Mutating a minibinder against a thioesterase domain-containing protein

The target is a thioesterase domain-containing protein from Sphingomonadales, possibly a single domain of it: MKEQKNPREGFRLITPMRVRYAECDLQGIVFNAHYLAFADVGMTEYMRALVAADRPRDERDMLGSFTRHFGGDNWVRHADVDYRAPAKADDLLDIAVRITRFGRTSYSLLVHLLRGEELLNVVNLTYVWFDPATEQVSPVSAKFIEAVSDFEIIKPERAVVNA

The starting design is a 92-residue minibinder: SRRAEELARFAEELRRVLEGISDPDDFDLSNFEASPNNVRFTINYRGPDGRRRMAYFNLPGFTADEIRARLSKVLEDYPELKARVERFLARR

Computed backbone of the complex, before any changes:
């Protein structure tokens, strides 16, 4: 008999979100493309949590605060959505997010979308670090890597740089 | 410019390859956009466990070579997609 893993295990940040009817088809099922937007909600709250120590009350300019604090922006390079079960109109979802891996100029976000104890979706995103002054992809900020490593229950892996 | 024309030609070729390997039951290109500094596309596909998946790609680059290099890297994580692309190109 196999034990089932707890889909919340290892996630420090979990954000609730209500599914709106506008996000659903005529049968009340969430359109598949919206799962990336749900993952973005979770990432936005993740960024907010990382800067909150310096700016806990003013969350209106979270992206600006992130850029000022860490010296860069992030840009989704790639995302993969694994559909396990549909979310429905008026569901209350829990969006669990953690950063799992750092490359030189990129990092990976794992997202579990849950309804109660049921894992509905797994989203894997790769972000690239973007220097807004040069408009170029650049190495991930060491400050950001440290903040994430201090935040996460399960520390992110580091990519091996091939020579 | 010459770079922009070369990138547009590469992007159009890539779109045609992705459309050419499409199979409604297993693989489908659902969105493809090109701009002067990136190529973006979305595929719906069946993962190795038989479950439905969606993958979104946003490949930055100002030249076809830059985008090709980035595409080659991401295709390493998608062996079924890589194989389909390679098979399609071999029939040319």
């Amino acid at each position: 008999m196999k034990e089932q893993k707890n889909p919340r295990e290892g996630f420090r940040l979990i954000t609730p979100m209500r599914v709106r009817y506008a996000e659903c088809d005529l049968q009340g099922i969430v359109f598949n493309a919206h799962y990336l937007a749900f993952a973005d909600v979770g990432m936005t709250e993740y960024m907010r949590a990382l800067v909150a120590a310096d700016r806990p009350r003013d969350e209106r300019d979270m992206l600006g605060s992130f850029t000022r604090h860490f010296g860069g922006d992030n840009w989704v390079r790639h995302a993969d959505v694994d559909y396990r079960a549909p979310a429905k109109a008026d569901d209350l979802l829990d969006i669990a997010v953690r950063i799992t891996r750092f490359g030189r100029t990129s990092y990976s976000l794992l997202v579990h979308l849950l309804r109660g104890e049921e894992l509905l979706n797994v989203v894997n995103l790769t972000y690239v670090w973007f220097d807004p002054a040069t408009e170029q992809v650049s190495p991930v900020s060491a400050k950001f890597i440290e903040a994430v490593s201090d935040f996460e229950i399960i520390k992110p892996e580091r990519a091996v740089v091939n020579a | 410019s010459r770079r922009a024309e070369e990138l547009a030609r590469f992007a159009e070729e890539l779109r045609r390859v992705l459309e050419g390997i499409s199979d409604p039951d297993d693989f489908d290109l659902s969105n493809f956009e090109a701009s002067p500094n990136n190529v973006r596309f979305t595929i719906n596909y069946r993962g190795p466990d038989g479950r439905r998946r969606m993958a979104y790609f946003n490949l930055p680059g100002f030249t076809a070579d830059e985008i090709r290099a980035r595409l080659s890297k991401v295709l390493e994580d998608y062996p079924e997609l890589k194989a389909r692309v390679e098979r399609f190109l071999a029939r040319r």

Every structure and outcome here is computed, by comparing predicted interfaces, and none is measured.

Does Y56W sacrifice predicted binding strength, given that binder Tyr56 rests against target Leu36 and Val76 and pairs its backbone with Ala79? No, predicted strength improves, and this mutant becomes the working design. Tryptophan keeps the same partners, while binder Val74 gains contact with target His78. The larger ring may cover the nonpolar patch more fully.

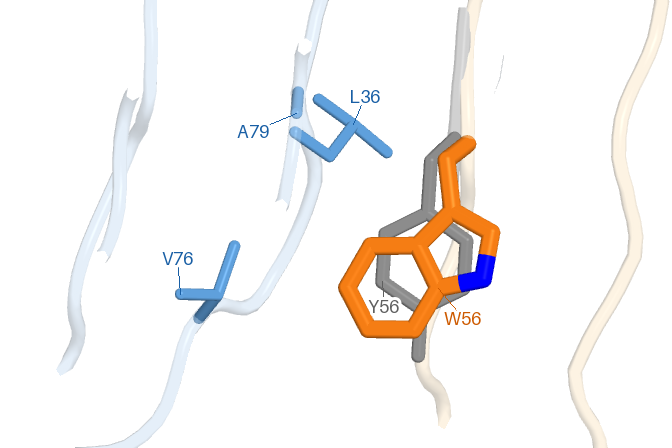
Y56W, with the old side chain gray, the new one orange, and target Leu36, Val76 and Ala79 blue. Here and below, any dashes link polar atoms that lie close in one sampled model; some don't hold up in repeat predictions, and the text doesn't count them.

What word describes A55V with K73Q, where the binder's strand residue Ala55 grazes target Ala79 and Asp80, and its helix residue Lys73 grazes target Arg77? Decline, and a steep one: no reliable complex is predicted. Branched valine may crowd the paired strands, though either mutation could be responsible.

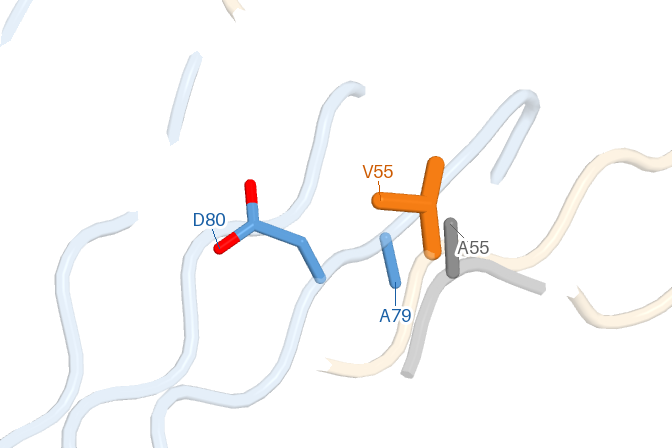
A55V beside target Ala79 and Asp80.

Can you order R53K, M54E and P60I without worrying about binding? Along the binder's strand, Arg53 forms a salt bridge with target Asp82, Met54 nestles among Leu36, Val81 and Tyr83, and Pro60 meets Trp75. No, predicted binding drops sharply, and the binder's placement becomes uncertain. Putting a charge into methionine's largely nonpolar site is a plausible cause.

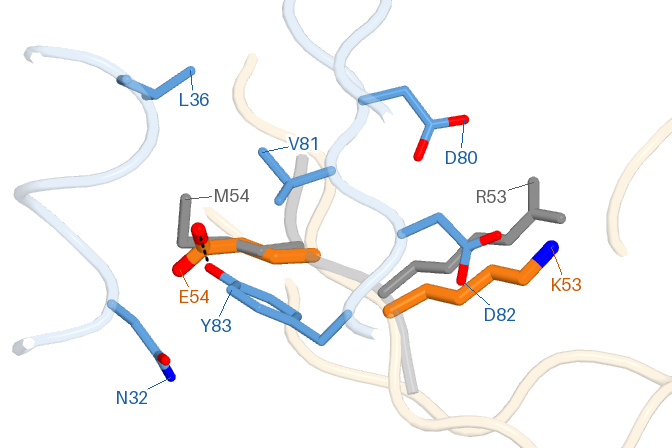
M54E and R53K with target Asn32, Leu36 and Asp80 through Tyr83.

Do R51Y, R53F and W56Y cost predicted strength, when both binder arginines pair with target Asp82 and binder Trp56 covers target Leu36 and Val76? Yes, a great deal, and no dependable binding arrangement emerges. Neutral rings cannot replace the salt bridges, which probably matters more than returning to the original tyrosine.

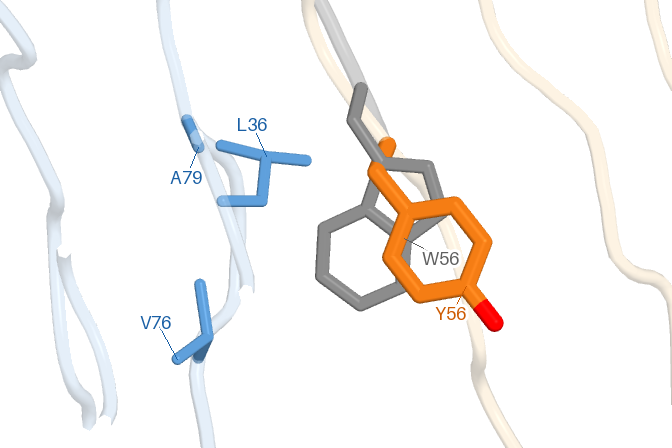
W56Y, overlaid on the earlier design's pose, with target Leu36, Val76 and Ala79.

How would you sum up N58E, K73Y and Y78S? Binder Asn58 hydrogen-bonds to the target backbone at Val76 and Arg77, Lys73 brushes target Arg77, and the binder's loop residue Tyr78 touches target His78 and bonds to Asp80. The prediction is a severe decline. With no trustworthy complex to inspect, lost side-chain hydrogen bonds are only a possible explanation.

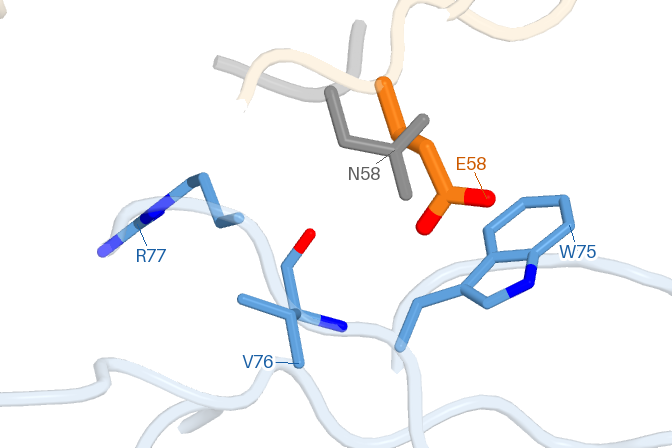
N58E beside target Trp75, Val76 and Arg77.

Is it safe to order F62L with R70Y, where Phe62 in a binder loop has no steady target contact and Arg70 in its helix just reaches target Val137? Yes, binding is expected to improve, and both join the working design. Tyr70 lies against target Arg77, which Leu62 skims. Binder Asn58 gains a backbone hydrogen bond to Arg77, while Tyr45 loses its bond to target Asp80. Removing a positive charge near Arg77 may help, though neither mutation is tested alone.

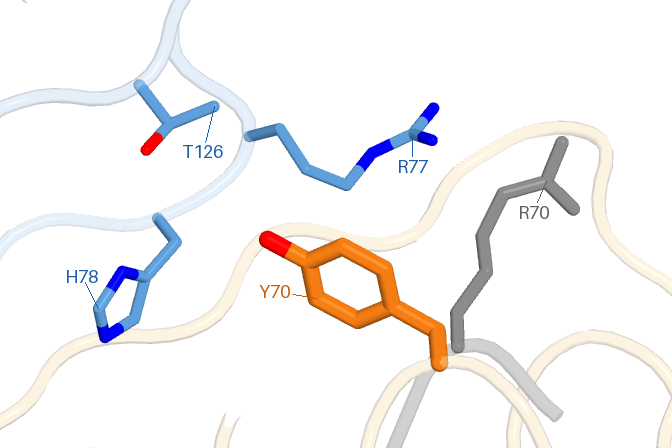
R70Y, with the earlier binder overlaid on the new pose, near target Arg77, His78 and Thr126.

Do A55S, W56Y and Y70N give up predicted strength? Binder Ala55 lightly touches target His78, Ala79 and Asp80, Trp56 covers Leu36, Val76 and Ala79, and Tyr70 leans on Arg77. No, predicted strength rises greatly, and all three enter the working design.

Ser55 hydrogen-bonds to target His78 and Asp80, Asn70 bonds to Arg77, and Tyr56 still covers Leu36 and Val76. Binder Tyr45 regains target Asp80, and binder Asn38 and Asn58 engage Trp75, although Asn58 and Tyr78 give up some hydrogen bonds. Small polar side chains seem to suit these polar partners, but the credit belongs to the combination.

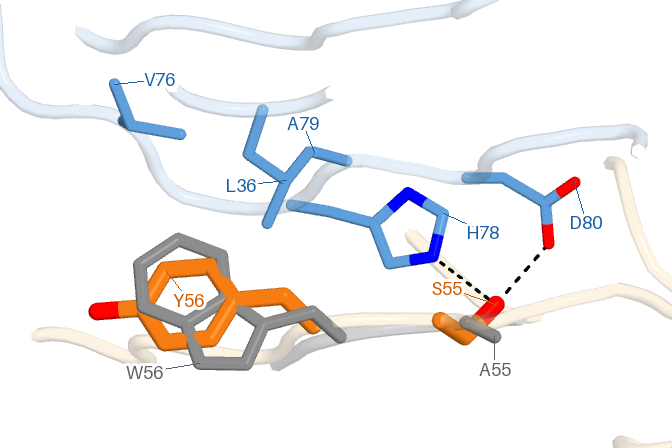
W56Y and A55S with target Leu36, Val76, His78, Ala79 and Asp80.

What is the consequence of R53K, M54I and K73E? Binder Arg53 pairs with target Asp82, Met54 contacts Leu36, Val81 and Tyr83, and Lys73 sits against the similarly charged target Arg77. Essentially none is predicted, so the working design stays. Lys53 now bridges to target Asp80 and Glu73 to Arg77. Ile54 touches target Asn32 and Tyr83, losing side-chain contact with Leu36 and Val81. Better charge pairing may offset poorer packing.

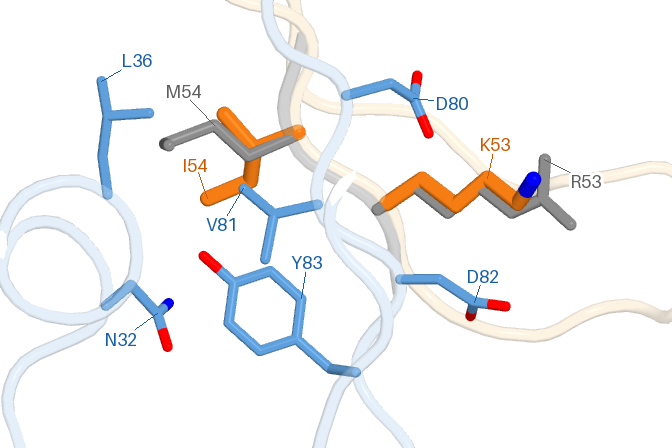
M54I and R53K with target Asn32, Leu36 and Asp80 through Tyr83.

Can you order R53Y alone without risking binding, given that binder Arg53 lies against target Asp82 and forms a salt bridge with it? No, predicted binding falls a long way. Tyrosine still touches Asp82 but cannot balance its charge, which likely explains the loss. Binder Ser55 also loses its bond to target His78, and Arg51 its packing against target Arg84.

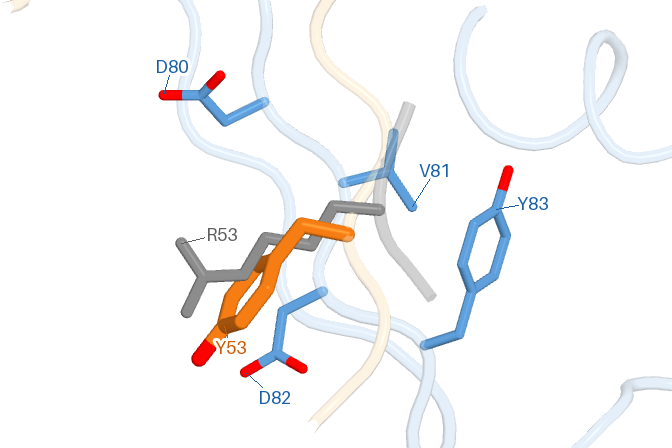
R53Y beside target Asp80, Val81, Asp82 and Tyr83.

Does Y56F sacrifice predicted strength by removing the hydroxyl from binder Tyr56, which sits on target Leu36 and Val76? No, predicted strength is about the same, and the working design keeps tyrosine. Phenylalanine loses Leu36 but retains Val76 and the backbone pairing with target Ala79, suggesting that the hydroxyl adds little.

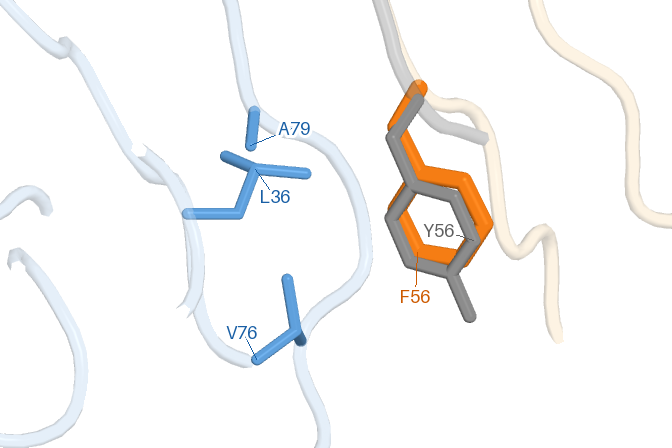
Y56F beside target Leu36, Val76 and Ala79.

Which word fits R51S, R52K and S55A? Binder Arg51 bridges to target Asp82 and touches Arg84, Arg52 pairs its backbone with target Tyr83, and Ser55 bonds to His78 and Asp80. Decline, says the prediction. Lys52 keeps the backbone pairing and adds packing against Tyr83, but Ser51 and Ala55 make only glancing contacts. The missing salt bridge and serine hydrogen bonds probably outweigh the gains.

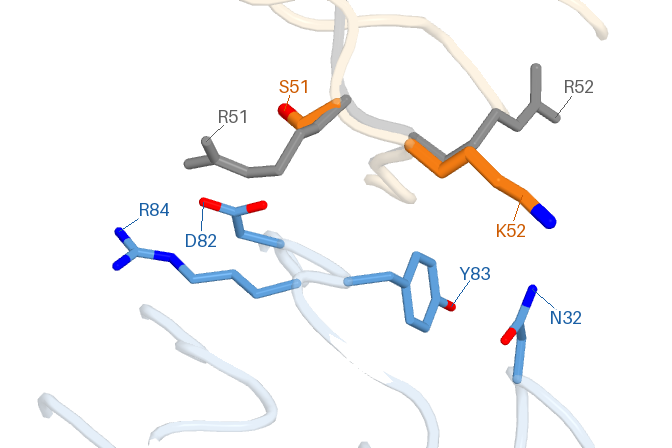
R52K and R51S with target Asn32, Asp82, Tyr83 and Arg84.

Could you order S55Y with F57Q and expect to keep binding, when binder Ser55 bonds to target His78 and Asp80, and binder Phe57 rests on His78? No, predicted binding drops heavily, leaving no credible docked structure. Tyrosine may be too bulky for serine's place, and glutamine may forfeit the aromatic packing.

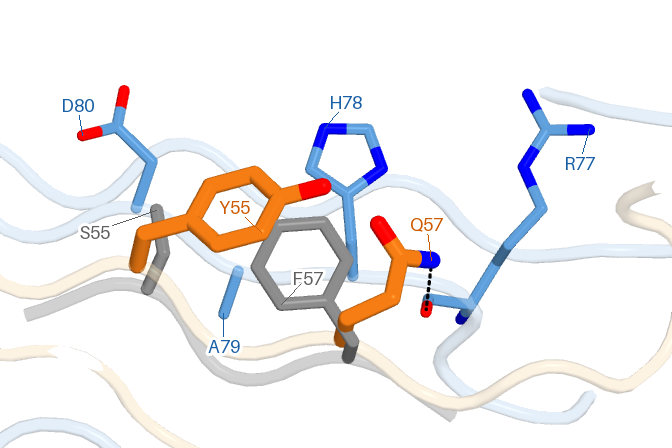
S55Y and F57Q with target Arg77, His78, Ala79 and Asp80.

Do R51Y and R53Y weaken predicted binding by replacing both binder arginines that pair with target Asp82? Yes, greatly, and the complex can no longer be modelled with confidence. Position 56 is untouched this time, strengthening the inference that Asp82 needs a positive partner.

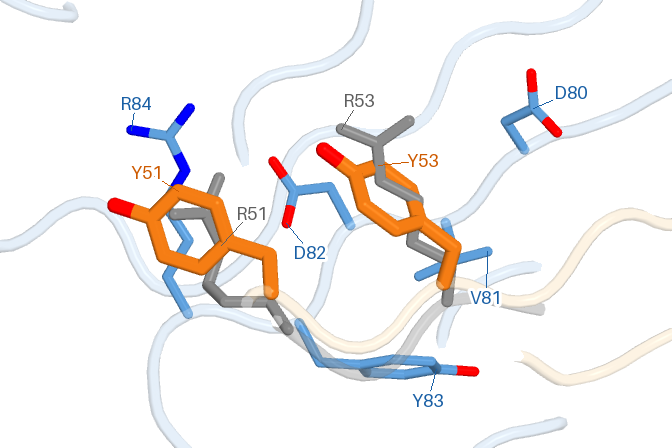
R51Y and R53Y with target Asp80 through Arg84.

What is the verdict on A34V, S55A and N58Q? Binder Ala34, on another strand, has no stable target contact, Ser55 bonds to target His78 and Asp80, and Asn58 engages Trp75 and Arg77. It is a large predicted decline. Val34 remains uninvolved, and Gln58 keeps its contacts while adding a bond to target Val76. However, Ala55 lacks serine's hydrogen bonds, and binder Asn70 lets go of Arg77. These losses may be responsible, though no single mutation can be blamed.

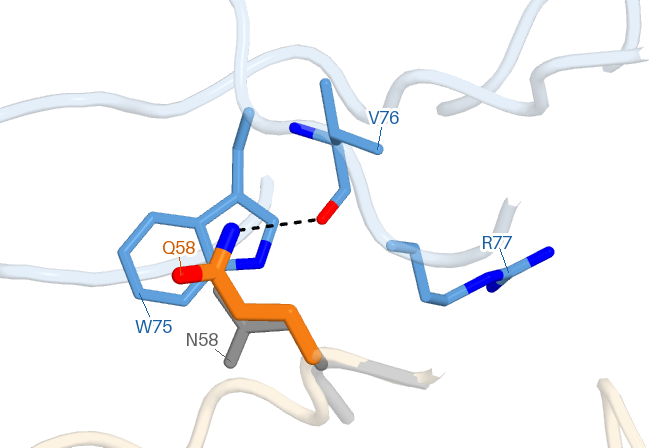
N58Q beside target Trp75, Val76 and Arg77.

Can you order P60F without concern for binding, where Pro60 on the binder's strand touches target Trp75, Arg77 and Val137? No, binding is predicted to drop. Phe60 contacts target Trp75 and Phe130 and makes a backbone hydrogen bond to Arg77, but binder Asn38 and Asn58 lose their hold on Trp75. The big ring may displace these neighbors.

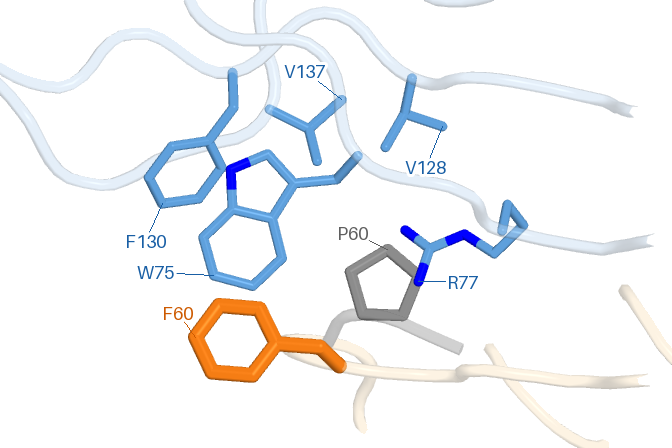
P60F with target Trp75, Arg77, Val128, Phe130 and Val137.

The best design overall carries A55S, F62L and R70N relative to the start, and is predicted to bind far better: SRRAEELARFAEELRRVLEGISDPDDFDLSNFEASPNNVRFTINYRGPDGRRRMSYFNLPGLTADEIRANLSKVLEDYPELKARVERFLARR

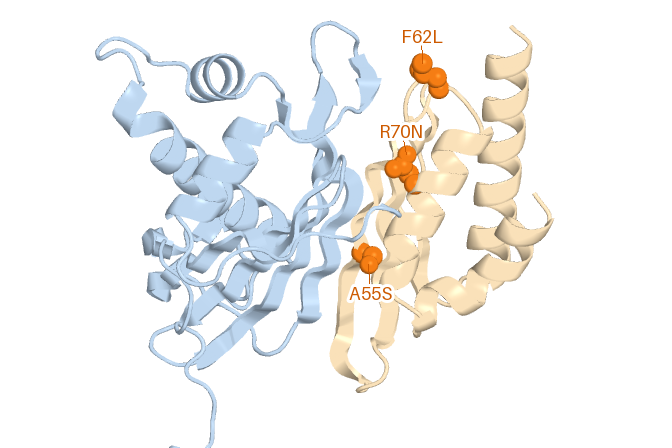
The final complex, with the target pale blue, the binder pale orange, and side chains that differ from the start as orange spheres.

The predictions favor a binder strand whose backbone, at positions 52, 54, 56 and 58, pairs with the target strand from Arg77 to Tyr83. They favor positive side chains at binder positions 51 and 53 near target Asp82, a nonpolar one at 54, and an aromatic ring at 56 beside Leu36 and Val76. Serine at 55 suits target His78 and Asp80, while asparagine at 70 suits Arg77. The best design also keeps Phe57 against target His78, and Asn58 and Pro60 against Trp75.

The predictions argue against aromatic replacements at binder positions 53 and 60. Less certainly, since these changes come only in combinations, they also disfavor losing Arg51, placing a negative charge at 54, and enlarging Ser55 or removing its hydroxyl.